# Editing a minibinder against a copper-binding helical bundle

The starting design is a 70-residue minibinder that lays three helices against its target, a four-helix bundle copper-binding protein from Algoriphagus.

Target sequence: MNDIIQLKSNLIDSCAKAMEDCMKCAESCQKILGMESCVKVCGRCIDACKDCIYAFETGAENRGELLVRCKEACEACVEVCGSQQHDHCQKCAESCRICLEECENMML

Starting binder: QKGLSREELLRLRQKRRQQYQKKQKQENKQENKQGGAAAIAAKRKLAAKFLSKKDQELFMRAIIRRMAQN

Here is the predicted structure of the unmutated complex.
Amino acid sequence: MNDIIQLKSNLIDSCAKAMEDCMKCAESCQKILGMESCVKVCGRCIDACKDCIYAFETGAENRGELLVRCKEACEACVEVCGSQQHDHCQKCAESCRICLEECENMML
Amino acid sequence: QKGLSREELLRLRQKRRQQYQKKQKQENKQENKQGGAAAIAAKRKLAAKFLSKKDQELFMRAIIRRMAQN
């Protein structure tokens, strides 16, 4: 199953899960000294993923631009949160890796 | 350290996605066992801390659809 409908569904699903995990991670990181970079990249991912969902659900003309923005936000989250040992950081990095790969699949 | 071919990269991505989907199905089963309505309420409460009301509904629609996938 490689049709455009399935790719869109996979993208939206991964964006929503990345948003949830980034929200949990940001909330936890706000309580931990020195985790400001994780809070920042998680917030960026939340914003980029919601815009990406909206753009693909509505067929927005700029959805290609928003897709790139979402991919880049997820890459930053993988890099920054993936380097941290906290479970919530590892979980959001995992979700963001899946999401960025779905963004790349849509670009093929 | 060698670059992977396009086919090898796509195959690794597919494996990662399959492993991830398996984890997600287990998490969904666990949430549904503990009461799906309570899980939805918790996710809505979390979203309210980060999103405008409009964006909360966009997020919750996508999350509920994901939770229904089994």

The binder's first helix follows a largely acidic stretch, from target Glu94 to Glu104. Its second and third helices cover a hydrophobic patch around target Met19, Met23 and Ile53, with salt bridges at the rim. All structures here are computed models of the complex, so every binding outcome is a prediction, not a measurement.

Each variant edits the reference, meaning the best binder so far, and is compared with it.

## 1. K43Y+L58Y

Problem: Binder Lys43 forms a salt bridge with target Glu20, while Leu58 touches target Ile53 and Tyr54. What do two tyrosines do?

Solution: The variant is predicted to bind more weakly. Tyr43 hydrogen-bonds to target Glu20, and Tyr58 leaves target Ile53 for Glu57 and Thr58. Losing either the charge pair or the hydrophobic contact could be responsible.

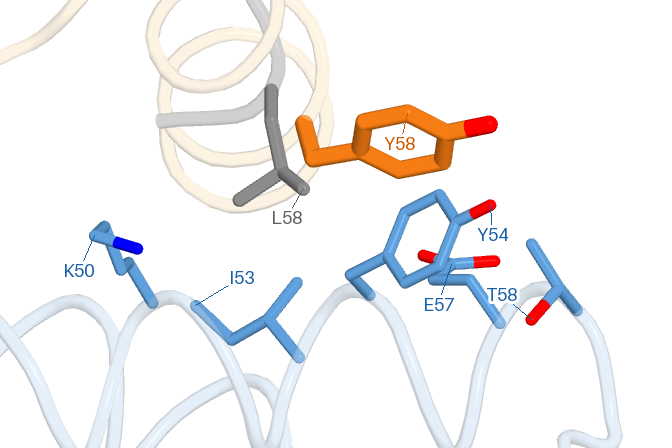
L58Y near target Ile53, Tyr54 and Glu57, with the old side chain gray, the new one orange and target residues blue. Each close-up shows one of several predicted models, with close polar atoms joined by dashes; the description keeps to bonds found in a majority of the models.

## 2. R13H

Problem: Arg13, in the binder's first helix, lies against target Glu101 and pairs with Glu104. How does histidine compare?

Solution: It is predicted to bind more tightly, and R13H enters the reference. His13 hydrogen-bonds to target Glu104, Asn105 and the Glu101 backbone, while binder Arg6 and Leu10 gain contacts. The shorter side chain may let this end of the helix settle closer.

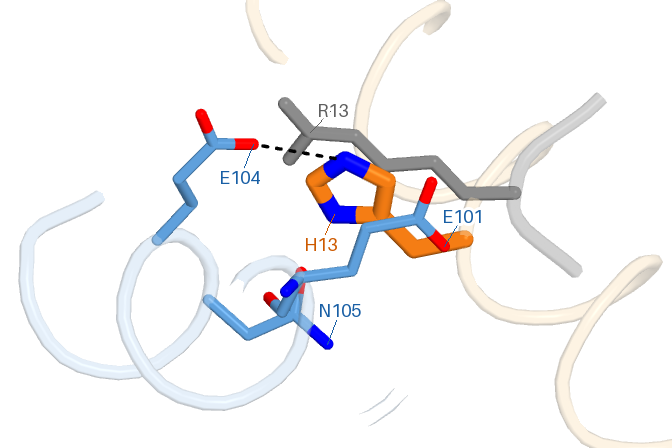
R13H beside target Glu101, Glu104 and Asn105.

## 3. K23A+L46Y

Problem: Binder Lys23 pairs with target Glu94, and Leu46 rests on target Met23 and Lys24. What follows from alanine and tyrosine?

Solution: Weaker binding is predicted. Tyr46 keeps its neighbors and adds a hydrogen bond to target Glu27, but Ala23 makes no lasting contact. The lost salt bridge may outweigh the gain.

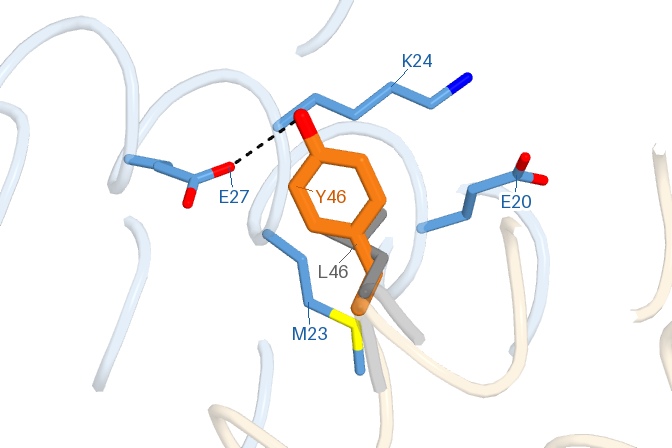
L46Y beside target Met23, Lys24 and Glu27.

## 4. D55W+F59W

Problem: In the binder's third helix, Asp55 pairs with target Lys50, and Phe59 covers target Met19, Glu20 and Met23. What if both become tryptophan?

Solution: This variant is predicted to bind far more weakly, with no reliable placement on the target. Crowding is plausible, but there are no contacts to confirm it.

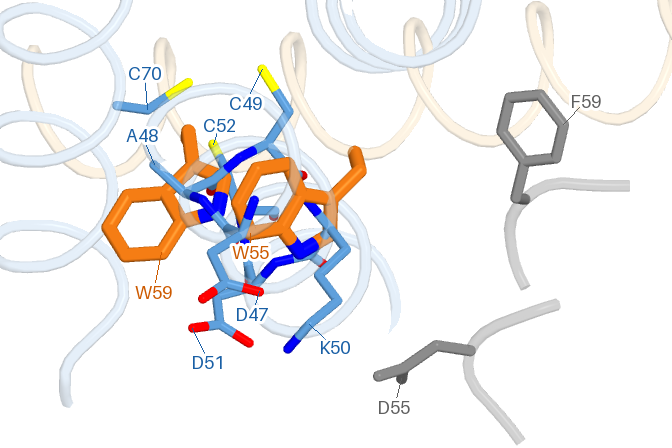
D55W+F59W laid onto the reference pose, near target Asp47, Lys50 and Asp51.

## 5. F50S+F59P

Problem: Binder Phe50 touches target Met23, Ala26, Glu27 and Ile46, and Phe59 shares target Met23. How do serine and proline fare?

Solution: Predicted binding is much weaker, and the model finds no convincing arrangement. Removing two rings probably strips the hydrophobic patch of its cover, and proline may also distort the helix.

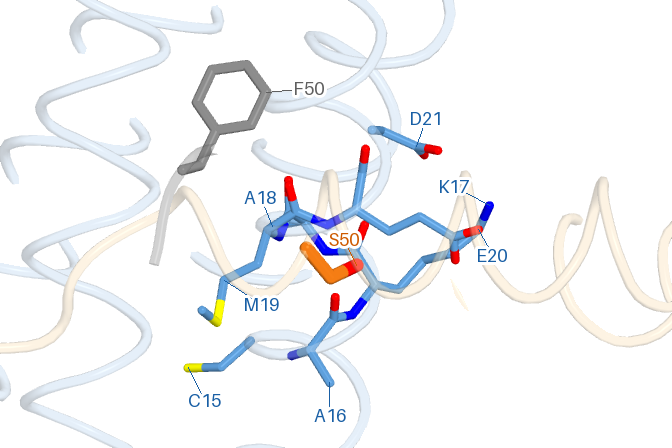
F50S laid onto the reference pose, with target Ala16, Met19 and Glu20.

## 6. Y20W

Problem: Binder Tyr20 contacts target Lys17, Glu94 and Ile98 and hydrogen-bonds to Ser95. What does a larger ring change?

Solution: Predicted binding is about the same, so the reference stays. Trp20 keeps the three packing partners without the hydrogen bond, suggesting that bond is replaceable.

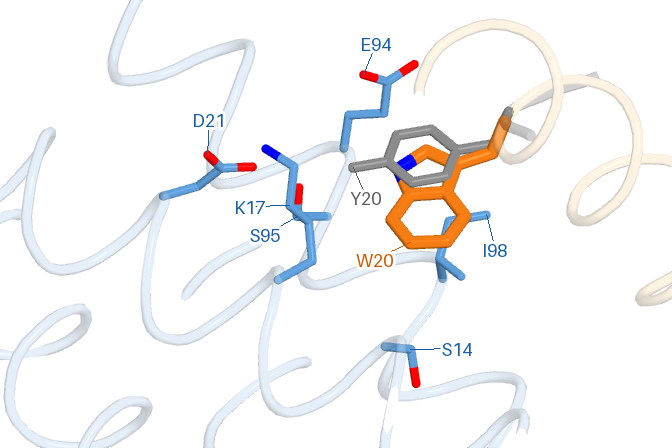
Y20W among target Lys17, Glu94, Ser95 and Ile98.

## 7. R17Q+L51I

Problem: Binder Arg17 touches target Asn10 and pairs with Glu102. Leu51, in a binder loop, meets target Met19 and Met23. What do glutamine and isoleucine bring?

Solution: The design is predicted to bind more weakly. Gln17 only grazes target Glu102 and Asn105, and Ile51 loses target Met19. Either loss could matter.

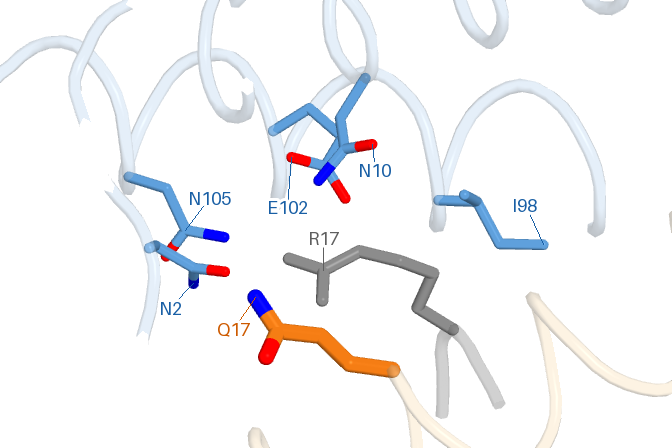
R17Q near target Asn10, Glu102 and Asn105.

## 8. Y20F+E27L

Problem: Binder Tyr20 hydrogen-bonds to target Ser95, and binder Glu27 pairs with target Lys91. What happens when both turn nonpolar?

Solution: Much weaker binding is expected. Phe20 now meets target Glu101, Leu27 has no stable partner, and binder Arg6 and Leu10 lose contacts. The first helix seems to have shifted.

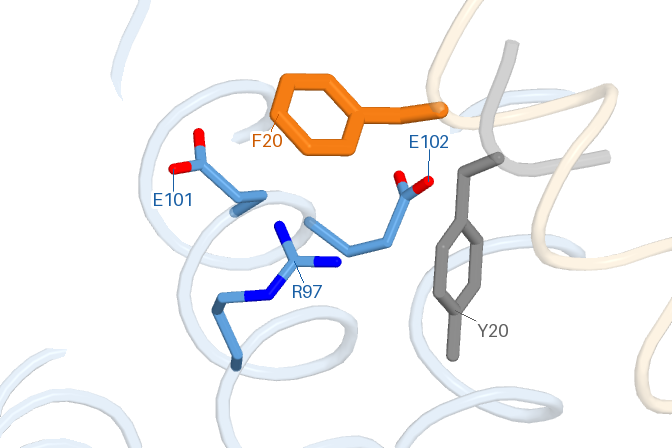
Y20F near target Arg97, Glu101 and Glu102, with the old binder laid onto the new pose.

## 9. Y20W+A62I

Problem: Binder Tyr20 sits against target Lys17, Glu94 and Ile98, while Ala62, in the third helix, just brushes target Ile12 and Ala16. What comes of enlarging both?

Solution: The variant is predicted to bind more tightly, and both edits join R13H in the reference. Trp20 adds target Ser14, and Ile62 nestles against target Ile12, Ala16 and Ile53. Since Y20W alone changed little, the gain likely comes from isoleucine filling a hydrophobic gap, possibly helped by the tryptophan.

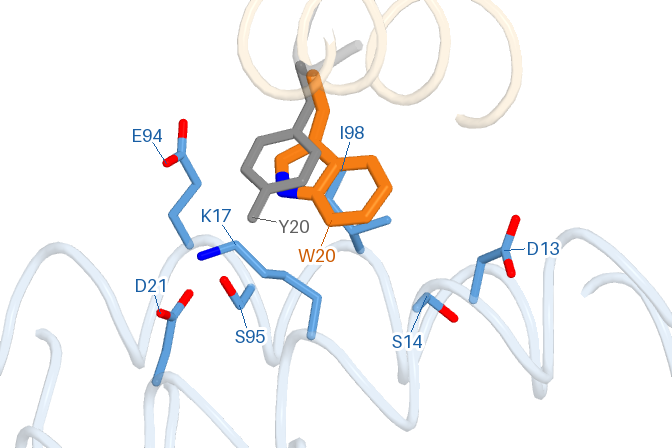
Y20W among target Ser14, Lys17, Glu94 and Ile98.

## 10. L46K+L58R

Problem: Binder Leu46 touches target Met23 and Lys24, and Leu58 touches target Ile53. How do positive charges fare here?

Solution: The binder is predicted to bind far more weakly, and its position becomes uncertain. Charges probably suit these hydrophobic contacts poorly, and target Lys24 may repel the new lysine.

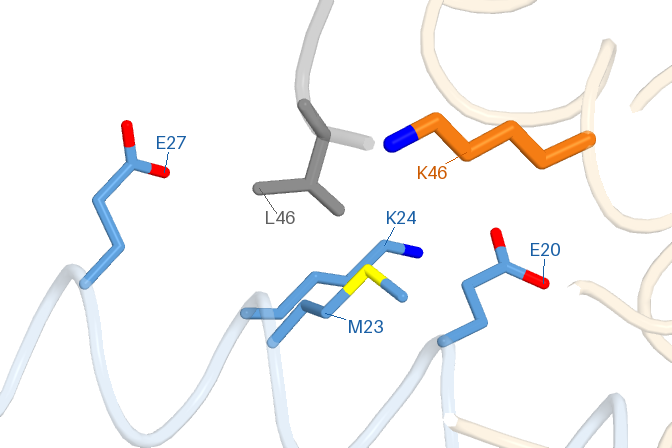
L46K laid onto the reference pose, near target Met23 and Lys24.

## 11. W20S

Problem: Binder Trp20 spans target Ser14, Lys17, Glu94 and Ile98. What does serine do in its place?

Solution: Predicted binding weakens. Ser20 reaches only target Ile98, which suggests that the ring's breadth is useful.

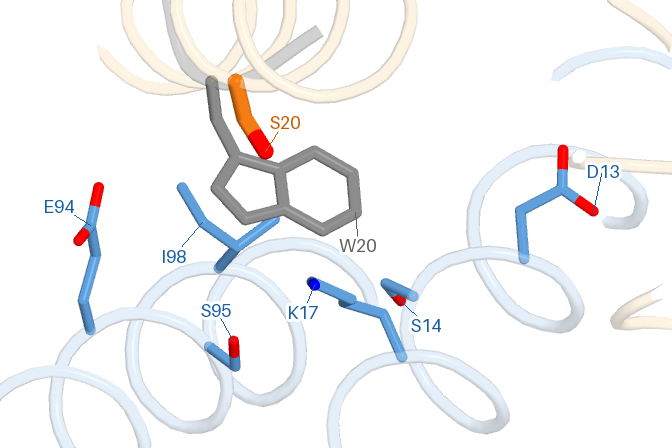
W20S among target Ser14, Lys17, Glu94 and Ile98.

## 12. D55R+L58F

Problem: Binder Asp55 pairs with target Lys50, and Leu58 leans on target Ile53. What is the effect of arginine and phenylalanine?

Solution: Far weaker binding is predicted, with no trustworthy pose. Arginine may repel target Lys50, and the ring may fit badly, but these effects cannot be separated.

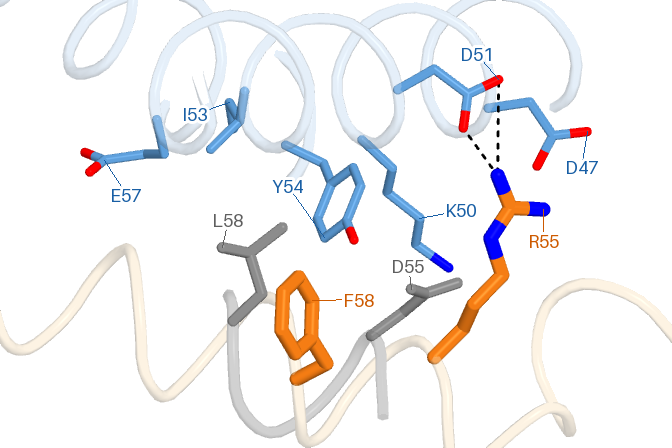
D55R+L58F near target Lys50, Ile53 and Tyr54.

## 13. W20R+R66I

Problem: Binder Trp20 stretches between target Lys17 and Ile98, and Arg66 lies along target Asp13 and Lys17. How do arginine and isoleucine compare?

Solution: This design is predicted to bind much more weakly. Ile66 keeps both neighbors. Arg20 retains target Ile98 but turns to pair with Glu101 and Glu102, while binder His13 loses target Glu104. The new salt bridges apparently cannot replace the lost contacts.

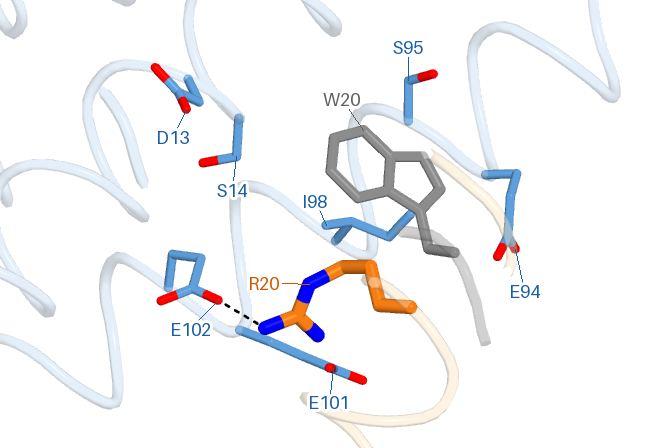
W20R near target Ile98, Glu101 and Glu102.

## 14. L10I+H13G

Problem: Binder Leu10 touches target Asn105 and Leu108, and His13 hydrogen-bonds to target Glu104 and Asn105. What do isoleucine and glycine change?

Solution: The prediction is weaker binding. Ile10 has no persistent contact, and Gly13 scarcely reaches target Glu101. Lost hydrogen bonds and a more flexible helix are plausible causes.

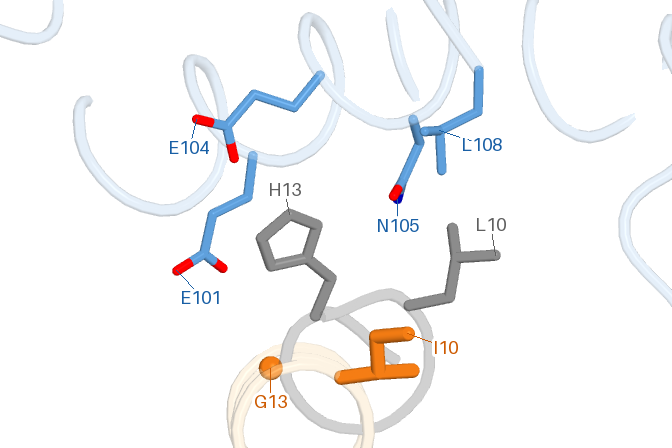
L10I+H13G near target Glu104, Asn105 and Leu108.

## 15. R6L+L10I

Problem: Binder Arg6 and Leu10 both meet target Leu108, with Leu10 also reaching target Asn105. What about leucine and isoleucine?

Solution: Predicted binding hardly changes, and the reference stays. Both new residues touch target Leu108. This tolerance hints that H13G was the costlier edit in variant 14.

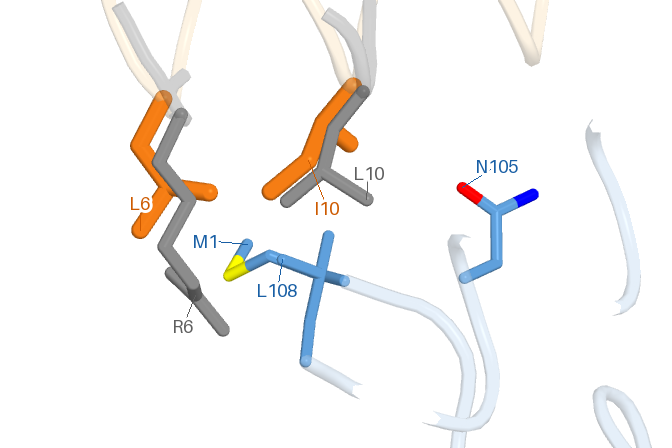
R6L+L10I beside target Asn105 and Leu108.

## 16. F59N

Problem: Binder Phe59 covers target Met19, Glu20 and Met23. How does asparagine fare?

Solution: With this edit, the design is predicted to bind more weakly. Asn59 only skims target Met19, and binder Ile62 loses target Ile12. A small polar group seems a poor cover for the methionines.

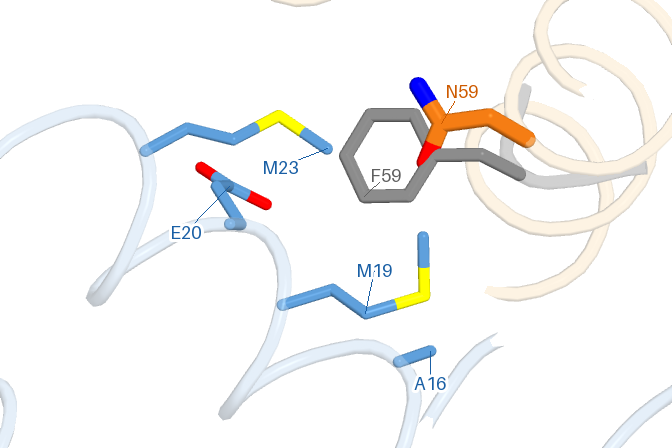
F59N beside target Met19, Glu20 and Met23.

## 17. K49M

Problem: Lys49, in the binder's second helix, lies against target Glu27 and forms a salt bridge with it. What does methionine do?

Solution: It is predicted to bind about as tightly and is not carried forward. Met49 still touches target Glu27, so the charge pair appears dispensable.

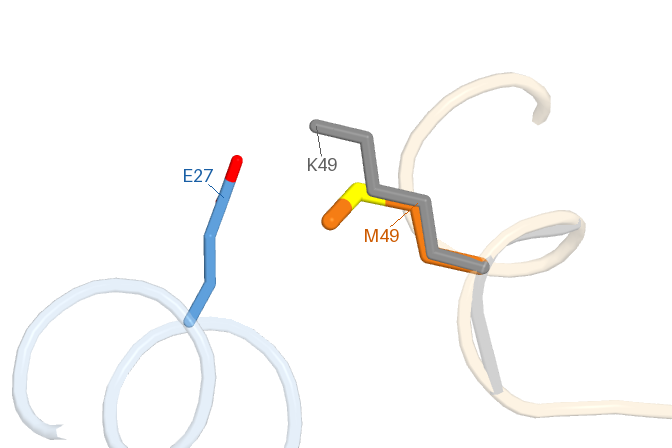
K49M beside target Glu27.

## 18. K49P+F59Y

Problem: Binder Lys49 pairs with target Glu27, and Phe59 sits over target Met19 and Met23. What follows from proline and tyrosine?

Solution: Predicted binding falls sharply, and no dependable pose emerges. Proline may disrupt the second helix, or the added hydroxyl may suit the methionine patch poorly.

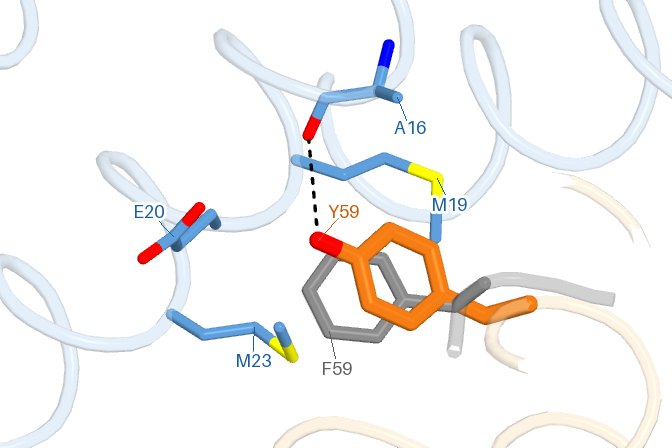
F59Y near target Ala16, Met19 and Met23.

## 19. L10K

Problem: Binder Leu10 contacts target Asn105 and Leu108. What changes with lysine?

Solution: Little changes in predicted binding, and the reference stays. Lys10 still touches target Leu108, perhaps through its hydrocarbon stem.

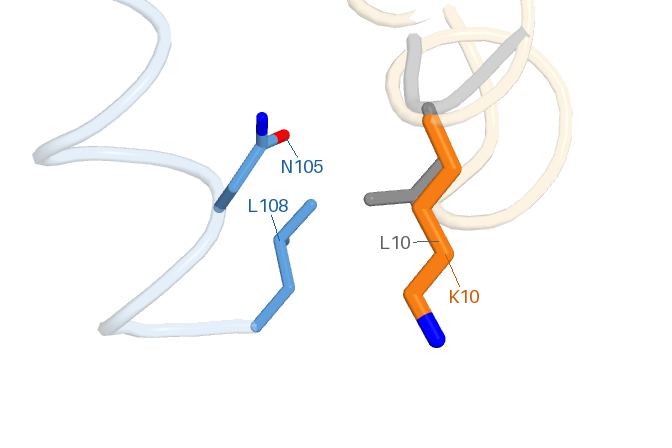
L10K beside target Asn105 and Leu108.

## What this target wants from a binder

The best design is R13H+Y20W+A62I, which is predicted to bind more tightly than the start.

Final binder: QKGLSREELLRLHQKRRQQWQKKQKQENKQENKQGGAAAIAAKRKLAAKFLSKKDQELFMRIIIRRMAQN

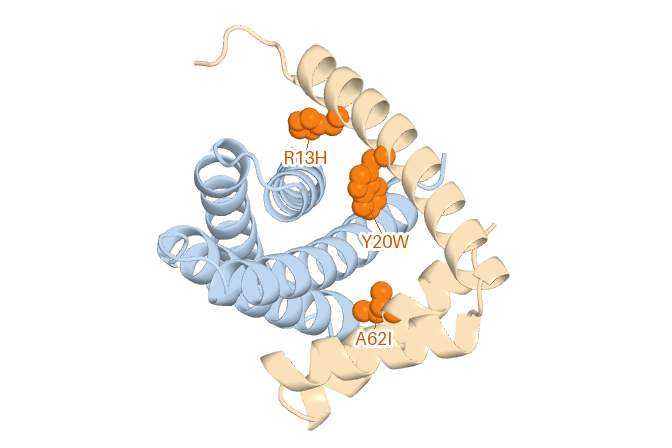
The final complex, with the target pale blue, the binder pale orange and the side chains changed by R13H+Y20W+A62I as orange spheres.

On the binder's first helix, the predictions favor histidine at 13, hydrogen-bonding to target Glu104 and Asn105, and tyrosine or tryptophan at 20, spanning target Lys17 and Ile98. Across the hydrophobic patch, they favor phenylalanine at binder position 59 over the target's methionines and isoleucine at 62 against target Ile12, Ala16 and Ile53.

They also favor keeping binder Leu46, Phe50, Leu51 and Leu58, along with the salt bridges from binder Arg17, Lys23, Glu27, Lys43 and Asp55, although that evidence comes only from paired edits. Binder positions 6, 10 and 49 appear more tolerant. The predictions argue against small side chains at 20 or 59 and, less directly, against helix prolines and added charge or bulkier rings over the hydrophobic patch.